Student: The target is a DUF4440 domain-containing protein from Sphingobium: MMQDLETMLEQRGGERRAALIAQDRHALEDLLADDLIHVHASGAVQNKGEFLTYALEVMRFVDIAQHEAAVRPAGDNGAIVSGAVTTSLMRRATGEQLTSRTFATQVWRRESGGLWRQVAYHATRLP

The starting nanobody is: QVQLVESGGGLVQPGRSLRLSCAASGYTVSNNENAWYRQAPGKQRELVASIDPEEWTYYADSVKGRFTISRDNGKNTVYLQMNSLKPEDTAVYYCNVNLGGYWGQGTQVTVSS

Computed backbone of the complex, before any changes:
């Protein structure tokens, strides 16, 4: 039975959001490709190690809401997921709470063993 | 491999300004959280200001409205503009990346009549 690509990536995206909130490094290592490029709304570009440091040691993700994600295939082993994201964060050094609203484009790749991993995240700030 | 070199400290009169610089090598300033801490004699090191990859900033209450953290990504350098300096700002100022890990040697700021 083929699982619908949309359902699969909605599930993988949900797992990523949950792992960020739970601070689950092991889950994040499995969800993110080793060649990840993460682009913040500011234009800063992080690799996987830099993003993991940011997400697990500098900030705390408090909540992440994905709004109306569109899923589109990009060849047999690629997919693009796009939509608005609202993120609630806490700065670990101070406890200061922050909220971000962005439109994010994500690229997911099916890797060996059939696992889909995120290879790119690109955020643009929404007004 | 990571090196942070602070400069720009000195002796100034109250009410004057200084700009501190932190020249970074071994990492990309824009991809990380950069902070300025300070330590006065007999006191614990305190966070003064920080800027993260999203360009969200933090300022300690004692410096809000007077100090500004910024960066020049082309020079891989972090700055602290310190205006309206007060004697209580006297301290050694340290540049830091990602809330620990690497520290500079510090630069002395002395505010005294």
């Amino acid at each position: 039975m083929m699982q619908d690509l949309e359902t699969m990536l909605e599930q993988r995206g949900g797992e990523r959001r949950a792992a960020l909130i739970a601070q689950d490094r092991h889950a994040l290592e499995d969800l993110l490709a080793d060649d990840l490029i993460h682009v913040h709304a500011s234009g800063a570009v992080q690799n996987k190690g830099e993003f993991l440091t940011y997400a697990l040691e500098v900030m705390r993700f408090v909540d992440i809401a994905q709004h109306e994600a569109a899923v589109r295939p990009a060849g047999d082993n690629g997919a693009i997921v796009s939509g608005a994201v609202t993120t609630s964060l806490m700065r670990r050094a101070t406890g200061e709470q922050l909220t971000s609203r962005t439109f994010a484009t994500q690229v997911w790749r099916r890797e060996s063993g059939g696992l889909w991993r995120q290879v790119a995240y690109h955020a643009t700030r929404l007004p | 491999q990571v090196q942070l070199v602070e400069s720009g400290g000195g002796l100034v009169q109250p009410g004057r300004s200084l700009r501190l610089s932190c020249a970074a090598s071994g990492y990309t300033v824009s991809n990380n959280e950069n902070a300025w801490y300070r330590q006065a004699p007999g006191k614990q090191r305190e966070l003064v200001a920080s800027i993260d990859p999203e360009e969200w900033t933090y300022y300690a209450d004692s410096v809000k409205g007077r100090f500004t953290i910024s960066r020049d990504n082309g020079k891989n350098t972090v700055y602290l503009q310190m205006n309206s300096l007060k004697p209580e700002d006297t301290a050694v100022y340290y540049c830091n990346v990602n809330l620990g890990g690497y520290w500079g040697q510090g630069t002395q700021v002395t505010v005294s009549s």

Tutor: All structures and outcomes here are computed predictions, with nothing measured in a lab.

Student: Numbering each chain sequentially, the first design changes binder N98→D. In CDR3, N98 rests against the target's helix residues T53 and V58. What happens?

Tutor: It ranks far lower, and the nanobody has no reliable placement. A negative charge may be costly against this partly nonpolar patch.

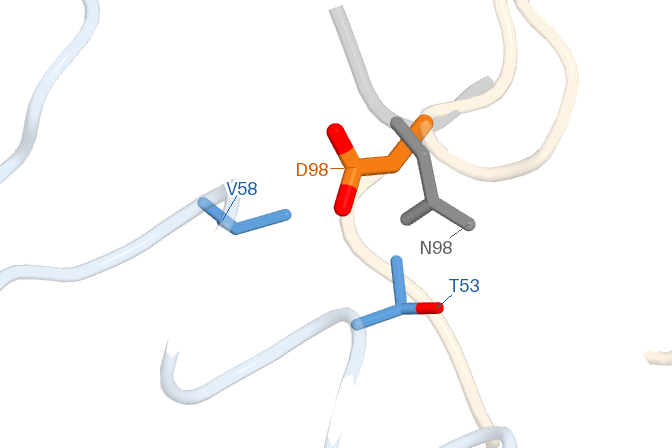
N98→D laid onto the parent's pose by target T53 and V58, with the old side chain gray, the new one orange and the target blue. Throughout, dashed lines are the polar contacts of just the one model drawn; the text follows the consensus of the predictions, so the two can differ.

Student: What about Y58→I in CDR2? The tyrosine lies against target R91 and T94.

Tutor: That is expected to hurt badly. No dependable pose emerges, perhaps because a short, branched side chain cannot replace the flat ring.

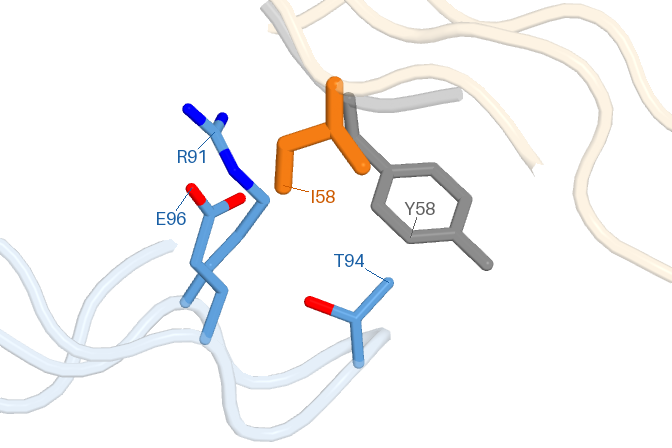
Y58→I beside target R91, T94 and E96.

Student: And S50→I, where the CDR2 serine only grazes target R91?

Tutor: This design ranks far higher and becomes the parent. Isoleucine presses against R91, and binder D52 gains a salt bridge to that arginine. Better support for R91 probably outweighs the losses: hydrogen bonds to target Y54 and the A41 backbone, and binder W56's contact with target M59.

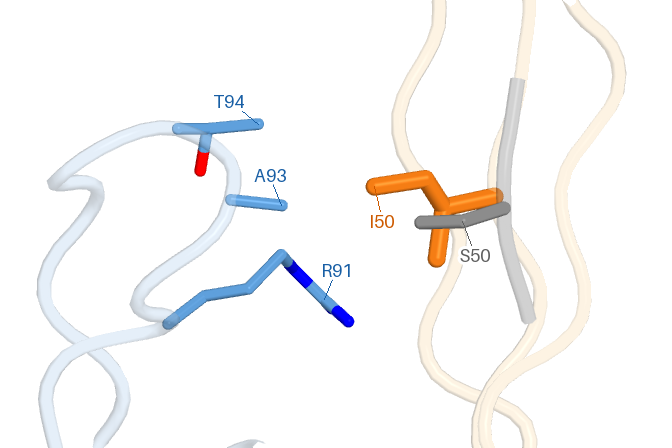
S50→I with target R91, A93 and T94.

Student: In CDR3, L99 touches the target's loop residues R92 and A93. How does L99→R fare?

Tutor: It is expected to help, and the new parent carries it along with I50. Arginine keeps both contacts and hydrogen-bonds to the backbone of target E57. A long, positive side chain may suit the surroundings of that acidic residue.

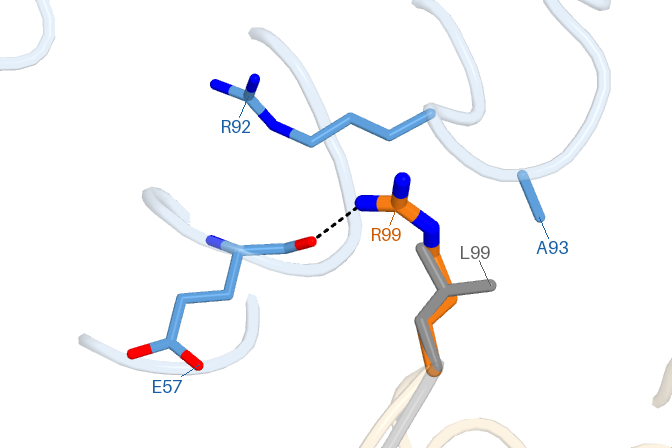
L99→R with target E57, R92 and A93.

Student: Binder E54, in CDR2, touches and hydrogen-bonds to target H40 and forms a salt bridge with R125. What does E54→H do?

Tutor: The ranking drops sharply. Histidine touches and hydrogen-bonds to target H40 and Y54, but the salt bridge goes, as does binder D52's contact with target M59. The new contacts apparently cannot replace the charge pair.

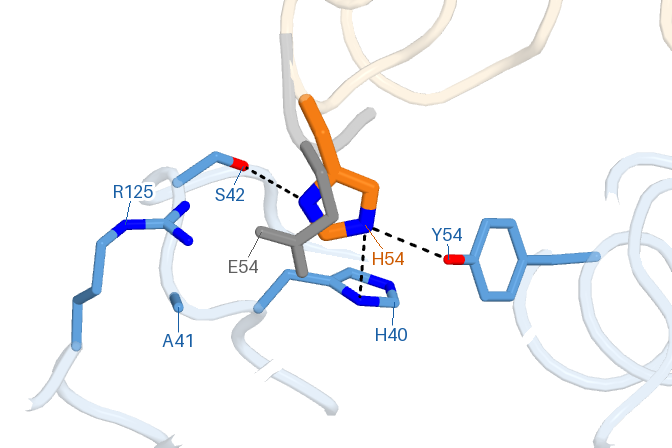
E54→H among target H40, Y54 and R125.

Student: How about T28→R in CDR1? The threonine just brushes target E50.

Tutor: It ranks about level, so the parent keeps T28. Arginine makes a salt bridge with E50 and a hydrogen bond to the target's V45 backbone. The contacts don't explain why no gain follows.

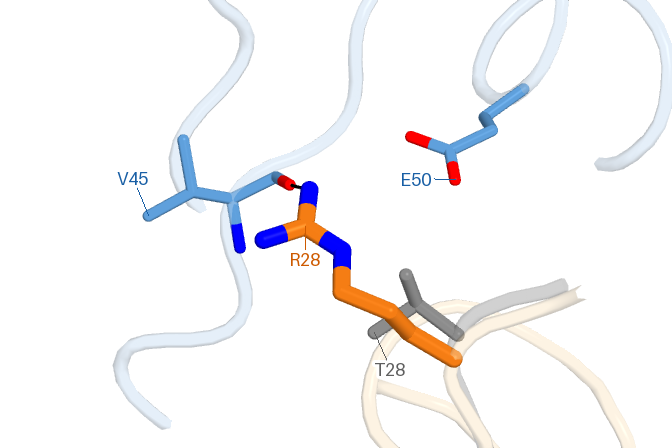
T28→R near target V45 and E50.

Student: Binder R99 reaches the target's E57 backbone and lies along R92 and A93. What comes of R99→Y?

Tutor: This one ranks lower. Tyrosine retains the loop contacts but gives up the hydrogen bond and the positive charge, either of which could matter.

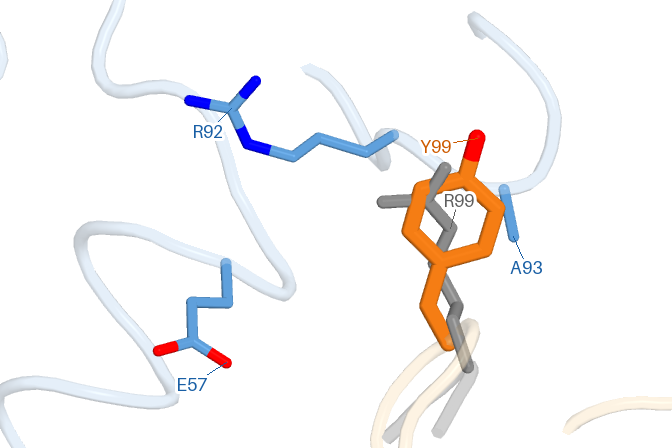
R99→Y beside target E57, R92 and A93.

Student: And P53→Y? This CDR2 proline leans on target Y54, while its backbone hydrogen-bonds to target S42.

Tutor: The change is expected to hurt greatly. Tyrosine keeps that bond and touches target H40, Y54 and M59, and binder E54 gains a bond to the S42 backbone. However, binder N31 and D52 lose their packing against target Q46 and M59, respectively. The bulky ring may displace its neighbours, or the loop may need proline's stiffness.

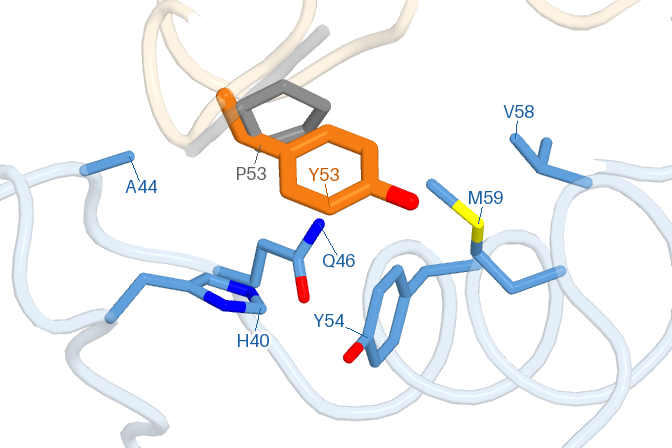
P53→Y among target H40, Q46, Y54 and M59.

Student: What does N98→W do where the asparagine meets target T53 and V58?

Tutor: It falls far below the parent. Despite its size, tryptophan touches only T53. Taken with the aspartate result, this suggests a site suited to something compact and neutral.

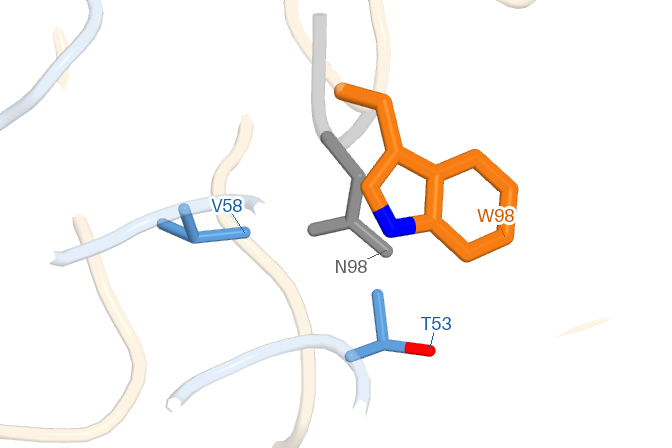
N98→W against target T53 and V58.

Student: In the current parent, binder Y58 rests on target T94. What about Y58→F?

Tutor: The ranking hardly moves, and tyrosine stays. Phenylalanine makes the same contact, so the hydroxyl looks dispensable.

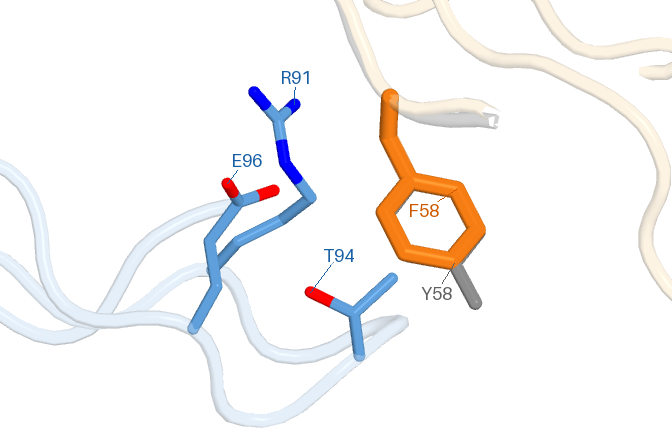
Y58→F with target R91, T94 and E96.

Student: In CDR1, N31 hydrogen-bonds to target E50 and the V45 backbone, and through its own backbone to Q46. It also nestles against Q46 and E50. How does N31→Q compare?

Tutor: It ranks much lower. Glutamine keeps those hydrogen bonds, but its packing shifts to target V45. The extra methylene may spoil a close fit, though the contacts hardly explain so large a drop.

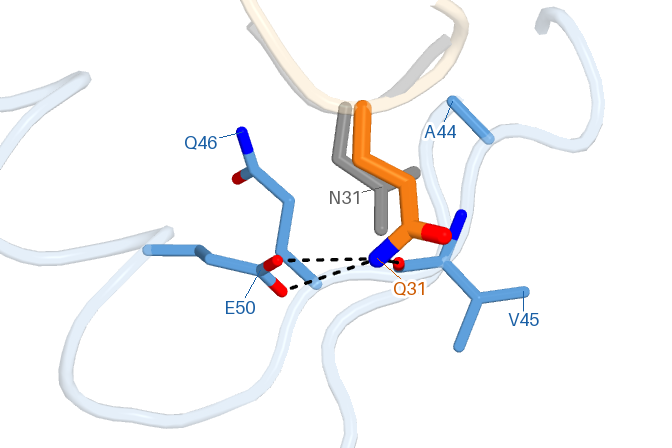
N31→Q beside target A44, V45, Q46 and E50.

Student: And E54→W, replacing the glutamate that engages target H40 and R125?

Tutor: That is expected to hurt a great deal. Tryptophan lies against target H40, Y54 and L89, without the hydrogen bond or salt bridge. Elsewhere, binder D52 leaves target M59, and binder R99 comes near the like-charged target R92. As with histidine, losing the negative charge is the likely problem.

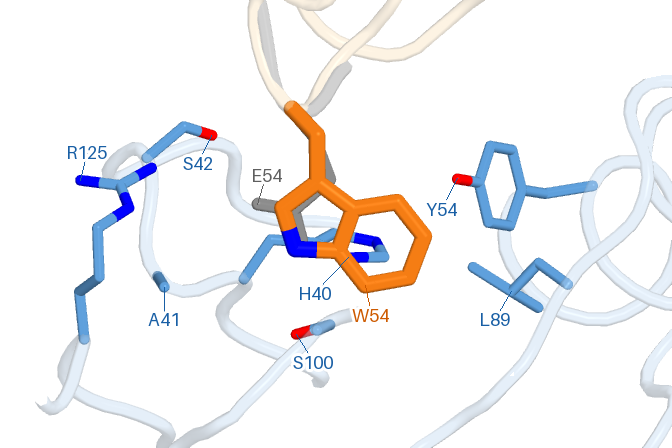
E54→W among target H40, Y54, L89 and R125.

Student: What about N31→L, given the asparagine's hydrogen bonds to target V45, Q46 and E50?

Tutor: The design lands far lower. Leucine touches target A44, and only its backbone bond to Q46 survives. Since glutamine also fares poorly, the site seems to need both asparagine's polarity and its length.

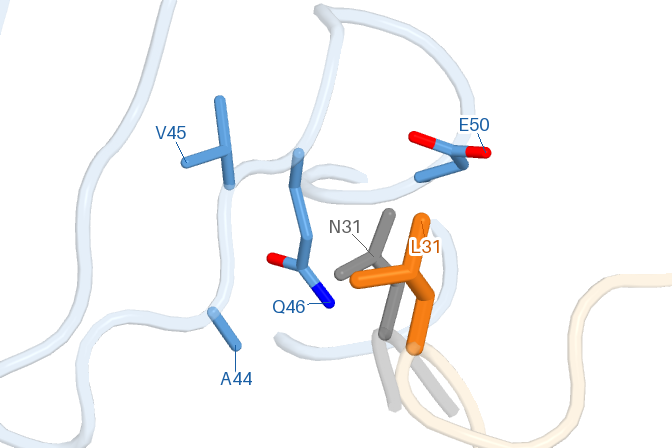
N31→L with target A44, V45, Q46 and E50.

Student: Binder D52, in CDR2, touches target M59 and pairs with R91. What follows from D52→K?

Tutor: A steep fall in rank. The nanobody adopts a different pose, where lysine has no consistent target contact. Repulsion from R91 is a plausible cause.

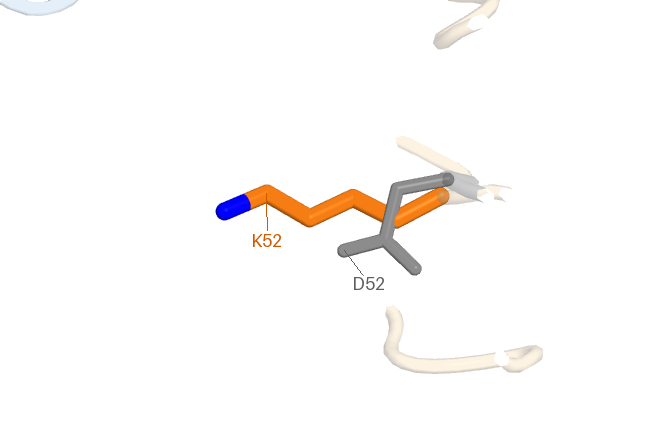
D52→K with the parent laid onto the new pose and no target residue close enough to draw.

Student: In CDR1, E33 also forms a salt bridge with target R91, and it touches target V58. How does E33→Y do?

Tutor: It is expected to hurt severely. The prediction settles on no trustworthy pose, perhaps because R91 loses an acidic partner or because the ring doesn't fit.

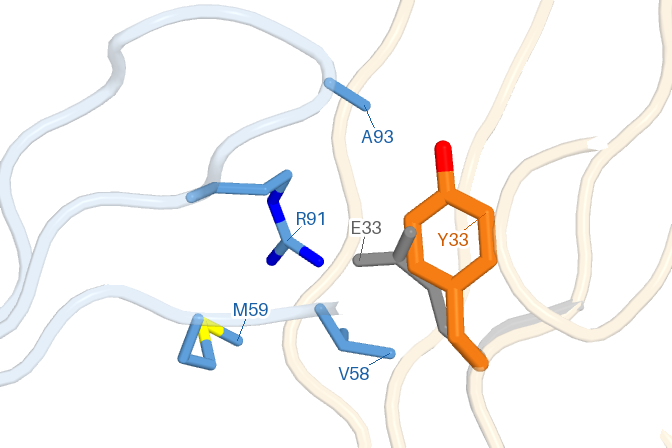
E33→Y laid onto the parent's pose near target V58, M59, R91 and A93.

Student: And R99→K, where arginine contacts the target's E57 backbone, R92 and A93?

Tutor: It is roughly a tie, so arginine remains. Lysine touches only A93, which suggests the backbone hydrogen bond is optional. Positive charge on a flexible chain would better explain why leucine and tyrosine trail.

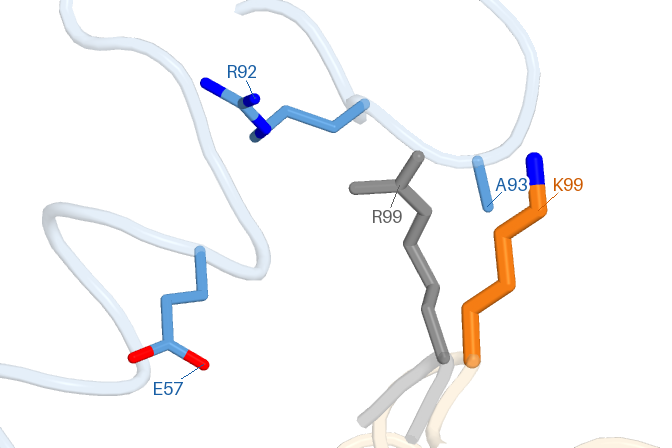
R99→K near target E57, R92 and A93.

Student: What does D52→G do to the aspartate's contacts with target M59 and R91?

Tutor: The design ranks far lower, and its placement is too uncertain to read contacts from. Glycine adds no repulsion, so the loss of the acid may itself matter here and with lysine. Extra loop flexibility could contribute.

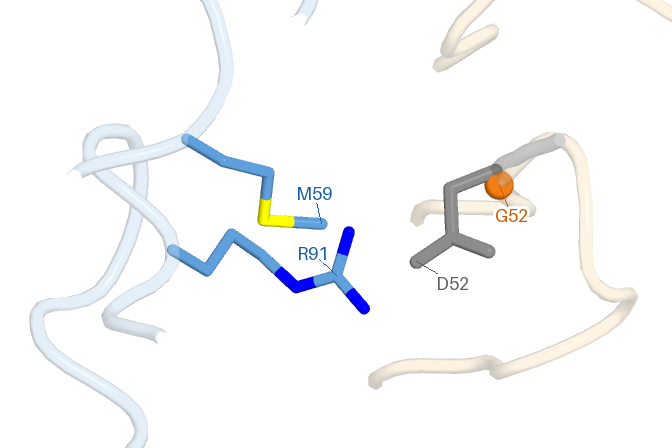
D52→G laid onto the parent's pose by target M59 and R91.

Student: How about Y58→L, at the ring that sits on target T94?

Tutor: It is expected to hurt, and the parent stands. Leucine touches target E96 instead, while binder E33 and P53 gain packing against target R91 and H40, respectively. With isoleucine also lower and phenylalanine level, an aromatic ring seems preferred.

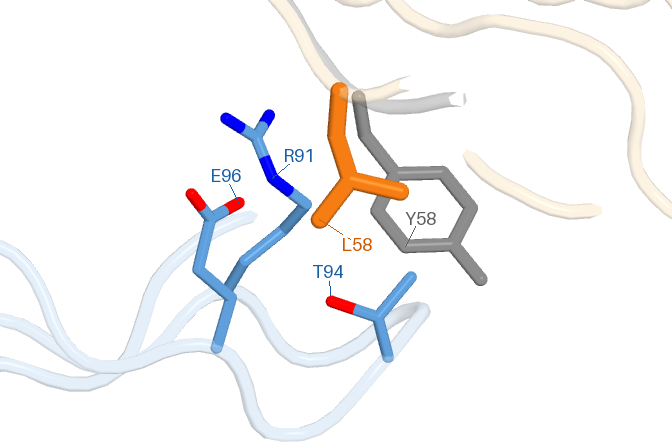
Y58→L beside target R91, T94 and E96.

Student: Which design ranks highest overall?

Tutor: The one carrying S50→I + L99→R, which ranks far above the start and has a confidently predicted interface: QVQLVESGGGLVQPGRSLRLSCAASGYTVSNNENAWYRQAPGKQRELVAIIDPEEWTYYADSVKGRFTISRDNGKNTVYLQMNSLKPEDTAVYYCNVNRGGYWGQGTQVTVSS

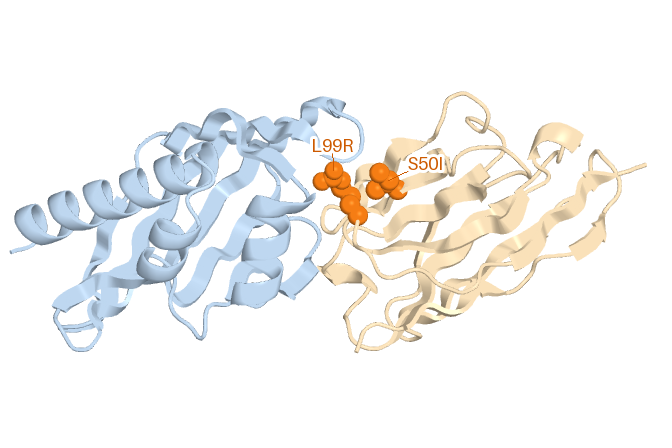
The final complex, with the target pale blue, the binder pale orange and the changed side chains I50 and R99 as orange spheres.

Student: So what does this target want from a binder?

Tutor: The predictions favor acidic partners for two target arginines: binder E33 and D52 for R91, with binder I50 packed against it, and binder E54 for R125. Elsewhere on the binder, they favor asparagine at 31, proline at 53, an aromatic ring at 58, a compact neutral residue at 98, and arginine or lysine at 99. Binder W56 covers target L89, L98 and S100, though no change tests its importance.

They argue against removing those acids, putting large rings at binder 53 or 98, placing an acid at 98, or making 31 longer or nonpolar. Extra contacts alone don't ensure a higher rank, especially when they come at the cost of a charge pair or a close fit.